The starting design is a 70-residue minibinder that lays its second strand along a strand of its target, a DUF3850 domain-containing protein from Gammaproteobacteria. All structures and outcomes here are computed predictions, and nothing has been measured.

Target sequence: MVKQLNNRETTHKLKILPKHFRDVVSGNKKFEVRYNDRDYHVNDILILQEWNDEKSLFTGNFIRVCVTHILDDEKYLQKGYVILSIARVLNLTRDKATVAKENERDQ

Starting design: MTEAEIAARILRALRDFRRADRRLVLRLRADEERIERVARELYANNPSIDRIRVLANDGRYAVNIRLRDQ

Here is the predicted structure of the unmutated complex.
Amino acid sequence: MVKQLNNRETTHKLKILPKHFRDVVSGNKKFEVRYNDRDYHVNDILILQEWNDEKSLFTGNFIRVCVTHILDDEKYLQKGYVILSIARVLNLTRDKATVAKENERDQ
Amino acid sequence: MTEAEIAARILRALRDFRRADRRLVLRLRADEERIERVARELYANNPSIDRIRVLANDGRYAVNIRLRDQ
């Protein structure tokens, strides 16, 4: 049964470790594996905030991504976990360096 | 694709749109600058558009549009 999409679109702020953050920013990592404690839906926004676990602080770098697909199948995943397909959301300005601006704090 | 061709394709898709959830995703083969400019202009000129996003994945782009409820 294909579920109708919810009309609401939620923004979720999530911590992401630096290695995974770099992989998402580079485009090599096009998904997120998350315990589904947030009721994720297609078209939700994830703000992936880089978190330095050793120092217990945010680095100031983040990236906005849109959930484009959800895999929620206990045949393949531990109970309660989902895979979220993600695509980068571009800033609609003249300056197309939005991802670079979002990442500049870490440099 | 030119900006006029991009706009025409998006406007045709919006005219023909029949989804109950009022969301359109349309993949486009065009450069980032042209798609962003067209998206800004369409948002400004079409009050039926609630929000418009440009999504990027490996140099491929899509517009992701939600229309306002009637």

The binder's Val54 and Ala56 form backbone hydrogen bonds with target Leu90 and Arg88, while its second helix covers target Leu90 and Leu92. Binder Arg23, Arg51, Arg53 and Arg66 form salt bridges with target Glu9, and binder Asp58 pairs with target Lys30. Each candidate is made from, and compared with, the best design so far, called the working design.

What does Asp21Asn + Leu55Tyr do to the starting design?

Result: Computed binding goes down sharply, and the candidate has no reliable placement on the target. Binder Asp21 only grazes the target from a loop, whereas Leu55 on the second strand rests against target Cys66 and Val89. A bulky tyrosine may crowd that spot, though neither substitution is tested alone.

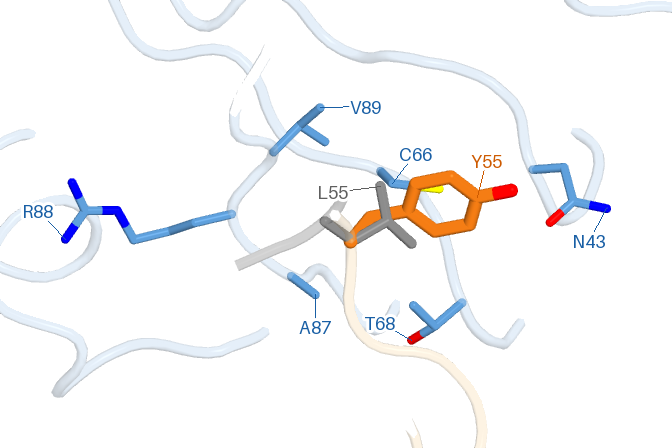
Leu55Tyr, with the old side chain in gray, the new one in orange and target residues, including Cys66, Ala87 and Val89, in blue. In every panel, a dashed line is a polar contact in that particular model; the text counts only contacts that most of the models share.

How does the loop substitution Asp69Leu fare?

Result: The modelled interface improves, and this candidate becomes the working design. The aspartate has no steady target contact, and the leucine only brushes target Asn7. Shedding a negative charge may help, but so light a contact does not explain the gain.

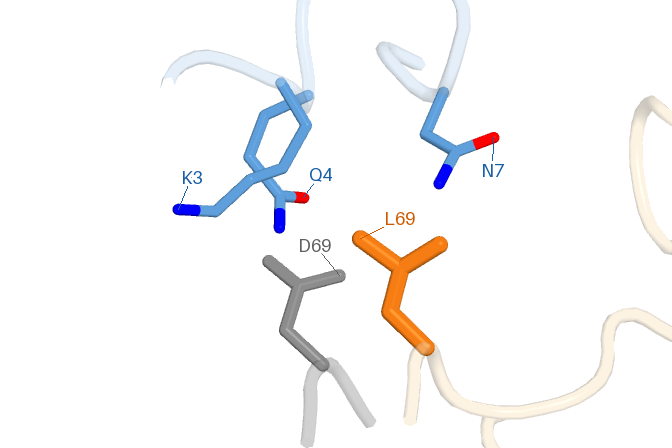
Asp69Leu with target Lys3, Gln4 and Asn7.

What follows from Arg40Phe + Asn57Lys?

Result: This is a far poorer predicted binder, without a dependable pose. In the working design, Arg40 on the second helix lies against target Leu92, and Asn57 on the second strand against target Lys30. A lysine facing another lysine could be repelled, but the rigid phenylalanine may also fit badly.

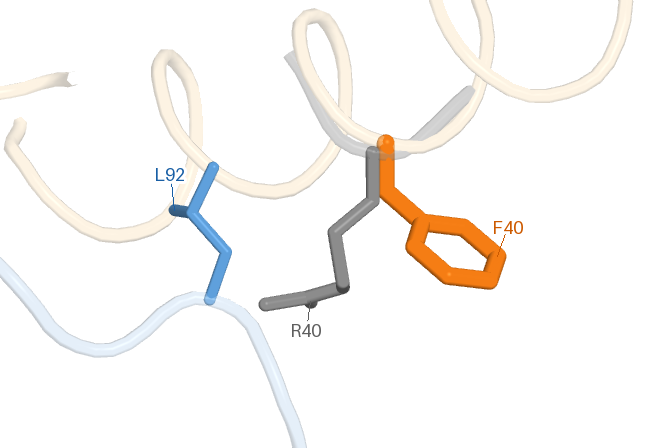
Arg40Phe, overlaid on the earlier pose, with target Leu92.

What happens with Asp21Glu + Arg53Gln?

Result: The modelled interface deteriorates severely, leaving the binder's position uncertain. The substitution at peripheral binder position 21 keeps its charge. Binder Arg53, however, forms a salt bridge with target Glu9, hydrogen-bonds to the backbone of target Asn43 and touches target Ile45 and Val89. Shorter, neutral glutamine cannot do all of that, making it the likelier cause.

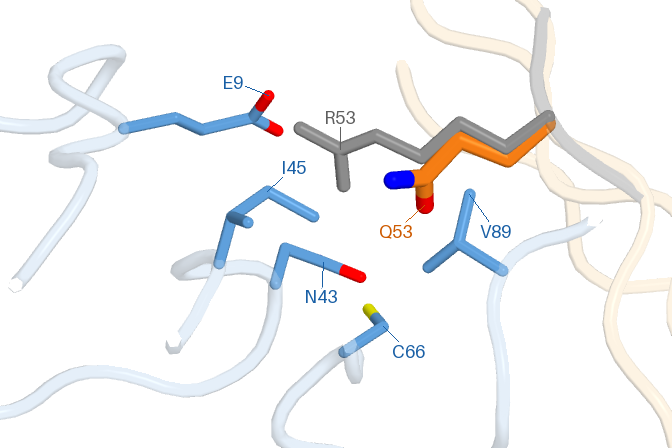
Arg53Gln, overlaid on the earlier pose, with target Glu9, Asn43, Ile45 and Val89.

How does Arg53Lys + Leu69Gln compare?

Result: Computed binding goes down. Binder Lys53 keeps the links to target Glu9, Asn43 and Ile45 but trades Val89 for Cys66 and Leu92, while binder Gln69 hydrogen-bonds to target Asn7. The second helix also loses contacts with target Leu90 and Leu92 and gains others along that loop. Either substitution could be responsible.

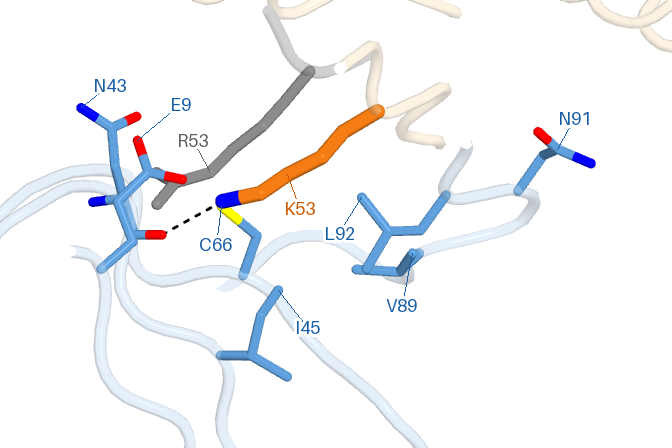
Arg53Lys among target Glu9, Asn43, Ile45, Cys66, Val89 and Leu92.

What is the effect of Arg23Asn + Asp58Met?

Result: The candidate is a much poorer predicted binder and cannot be placed with confidence. Binder Arg23, on the first strand, normally reaches target Glu9 and the backbone of Asn6 and Asn7, while binder Asp58 meets target Lys30 from a loop. Both replacements are neutral, so lost charge pairing at either site is a plausible reason.

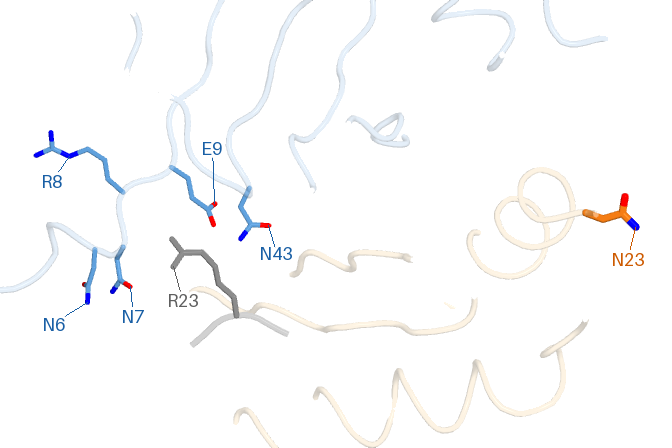
Arg23Asn, overlaid on the earlier pose, with target Asn6, Asn7 and Glu9.

Where does Glu32Leu + Arg51Gln lead?

Result: Computed binding falls steeply, and no trustworthy pose emerges. In the working design, Glu32 on the second helix touches target Leu90, and Arg51 on the second strand pairs with target Glu9. Glutamine cannot keep that salt bridge, which may matter, although the helix substitution could contribute too.

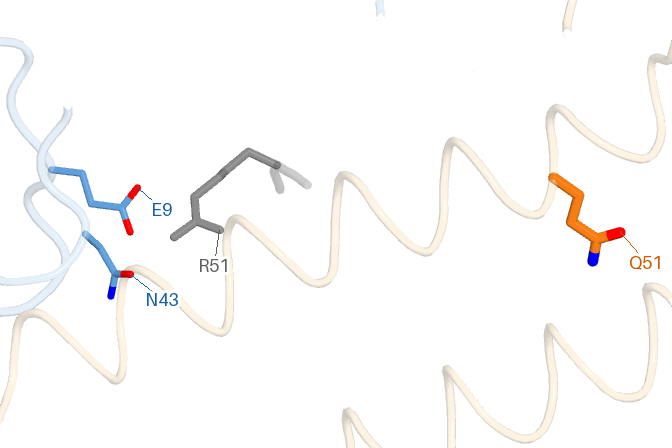
Arg51Gln, overlaid on the earlier pose, with target Glu9 and Asn43.

What comes of Arg40Leu + Asn64Tyr?

Result: The modelled interface deteriorates. Binder Leu40 touches target Arg94, whereas the arginine lies against Leu92. On the binder's third strand, Tyr64 still contacts target Asn43, but its hydrogen bond goes to target Glu9 instead, and binder Arg23 loses its close packing with that glutamate. The large ring may disturb this polar cluster, though its effect is not isolated.

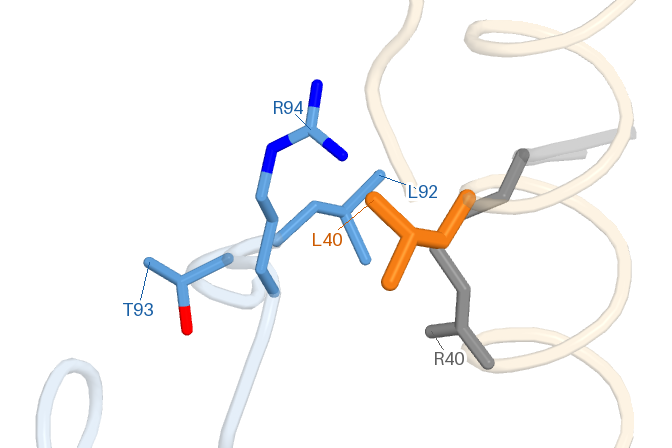
Arg40Leu with target Leu92, Thr93 and Arg94.

What does Glu32Gln do on its own?

Result: It makes a poorer predicted binder. Glutamine is about the size of glutamate, yet the contact with target Leu90 disappears and the pose shifts. Binder Glu36 and Val54 lose target Leu92, while binder Arg40 and Tyr43 find new contacts on the same loop. The negative charge may help position the helix, since a leucine offers it no direct partner.

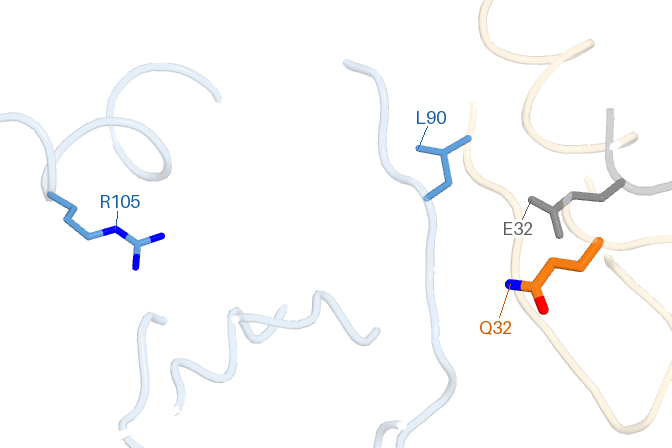
Glu32Gln with target Leu90 and Arg105.

How does the design respond to Ala56Asp?

Result: Computed binding is essentially unchanged, and the working design stays as it is. Like alanine, aspartate at this second-strand position hydrogen-bonds to the backbone of target Arg88 and touches target Leu90. The bond uses main-chain atoms, which probably explains the tolerance. New contacts from binder Arg22 to target Asn7 and binder Asp58 to target Lys30 bring no clear benefit.

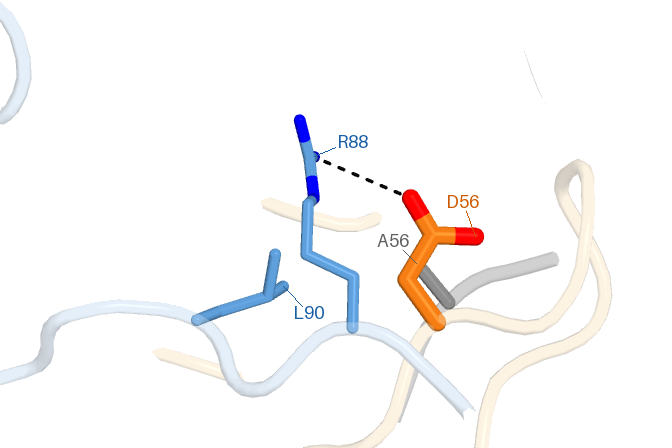
Ala56Asp with target Arg88 and Leu90.

What about Ile52Ala + Leu69Thr?

Result: Computed binding goes down. Binder Ile52, on the second strand, only skims target Leu92, and alanine makes no steady contact. Binder Thr69 brushes target Asn7 much as leucine does. These small differences explain little; alanine may support the strand less well, or position 69 may prefer a larger, less polar side chain.

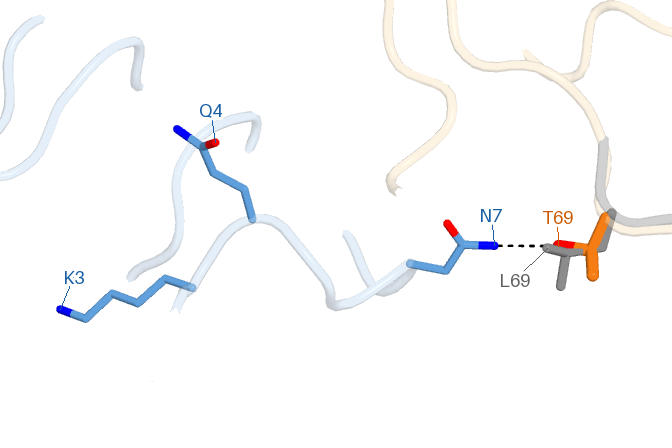
Leu69Thr with target Lys3, Gln4 and Asn7.

How does Leu69Tyr perform?

Result: The modelled interface is about as good as before, so leucine stays. The binder's tyrosine lies more fully against target Asn7 without a clear gain. This loop position seems to accept either an aliphatic or an aromatic side chain with ample nonpolar surface.

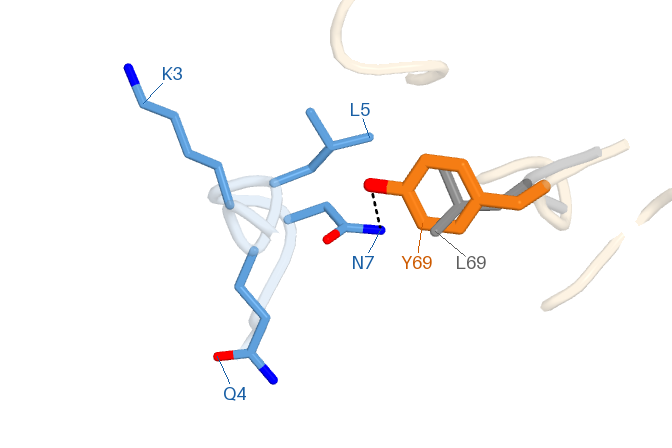
Leu69Tyr with target Lys3, Gln4, Leu5 and Asn7.

What happens with Glu36Leu + Ala56Asp?

Result: Computed binding goes up, and both substitutions enter the working design. On the second helix, Leu36 contacts target Leu90 and Asn91, where glutamate contacts Leu90 and Leu92. Binder Ile52 and Val54 gain backbone hydrogen bonds to target Asn91, while binder Arg40 and Val54 let go of Leu92. Binder Asp56 keeps the alanine's contacts.

Because Ala56Asp alone makes little difference, Glu36Leu probably drives the gain, though the two may cooperate. A nonpolar side chain plausibly suits target Leu90 better and lets its loop settle against the binder's strand.

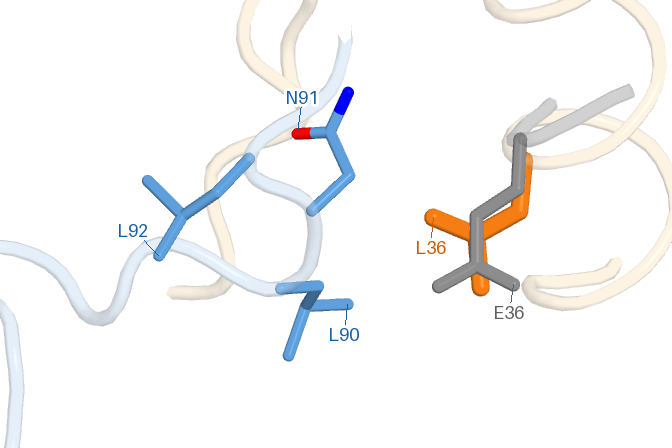
Glu36Leu with target Leu90, Asn91 and Leu92.

What is the effect of Arg22Gln + Arg23Thr?

Result: Computed binding holds roughly level, and neither substitution is kept. Binder Thr23 gives up the arginine's links to target Asn6, Asn7 and Glu9 but hydrogen-bonds to target Asn43. In the adjoining binder loop, Gln22 touches target Asn6, where arginine has no steady contact. The new contacts may offset the losses. Arg23 is thus replaceable in this setting, which casts some suspicion on Asp58Met in the earlier pair.

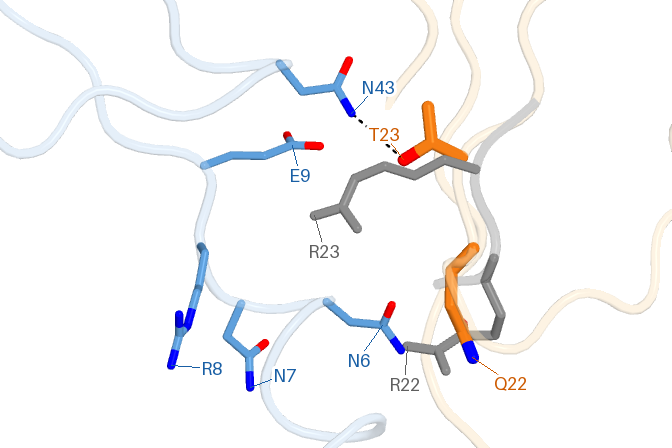
Arg22Gln + Arg23Thr with target Asn6, Asn7, Glu9 and Asn43.

How does Arg51His fare?

Result: The modelled interface deteriorates badly. The salt bridge to target Glu9 becomes a hydrogen bond, the pose shifts, and the binder's backbone bonds to target Asn91 disappear. Histidine is shorter and mostly neutral, so this position appears to need arginine's charge, reach or both. That also fits the earlier candidate containing Arg51Gln.

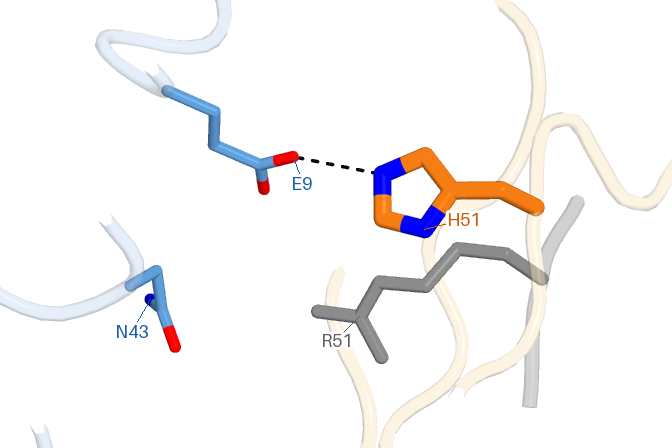
Arg51His with target Glu9 and Asn43.

What does Arg53Leu do?

Result: This candidate is a far poorer predicted binder. Leucine touches target Val89 and Leu92 but loses Ile45, the salt bridge to Glu9 and the hydrogen bond to Asn43. The binder's backbone bonds to target Asn91 also go, as does the bond from binder Arg66 to target Asn7. Nonpolar contact alone seems unable to replace a side chain that also supplies a charged tip.

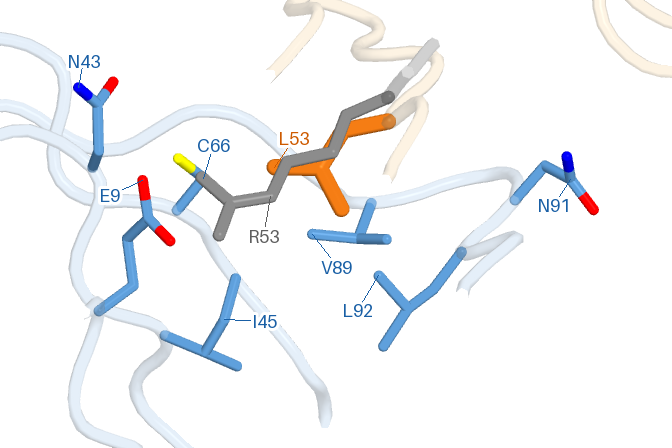
Arg53Leu among target Glu9, Asn43, Ile45, Val89 and Leu92.

What follows from Ala20Gly + Tyr43Phe?

Result: Computed binding stays about the same, and the working design is retained. Binder position 20 lies in a loop with no steady target contact either way. On the second helix, Tyr43 only grazes target Arg94, and phenylalanine loses that touch. Neither the methyl nor the hydroxyl group appears to contribute much.

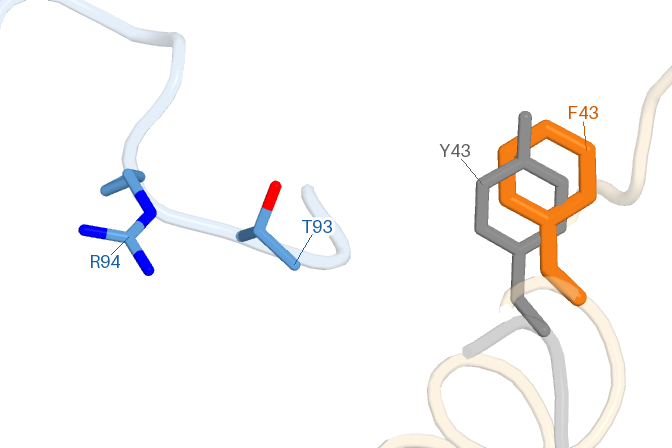
Tyr43Phe with target Thr93 and Arg94.

The best design overall carries Glu36Leu + Ala56Asp + Asp69Leu. It is a far better predicted binder than the starting design, and its interface is modelled with confidence.

Final design: MTEAEIAARILRALRDFRRADRRLVLRLRADEERILRVARELYANNPSIDRIRVLDNDGRYAVNIRLRLQ

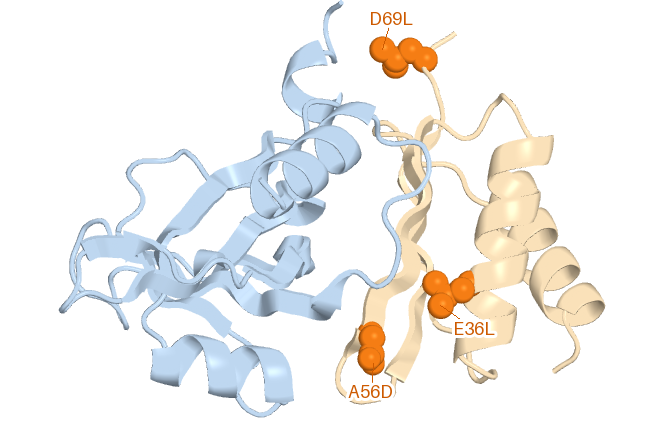
The final complex, with the target in pale blue, the binder in pale orange and the side chains changed from the start as orange spheres.

Against this target, the predictions favor a binder strand whose backbone, at positions 52, 54 and 56, hydrogen-bonds to target Arg88, Leu90 and Asn91. Moderately sized nonpolar side chains accompany it: binder Leu55 against target Cys66, Ala87 and Val89, and binder Leu36 and Val54 against target Leu90. Binder position 56 accepts alanine or aspartate, position 32 prefers glutamate to glutamine, and position 69 does well with leucine or tyrosine.

The predictions also favor long, positively charged side chains around target Glu9, especially binder Arg51 and Arg53. Binder Arg66 joins that cluster but is never varied, while Arg23 can give way to threonine alongside Gln22. The clearest thing to avoid is a shorter, neutral residue at binder position 51 or 53. With less certainty, because the evidence comes from paired substitutions, the predictions also argue against a bulky ring at binder position 55 or 64, a positive charge facing target Lys30, and removing the binder's Asp58 from beside that lysine.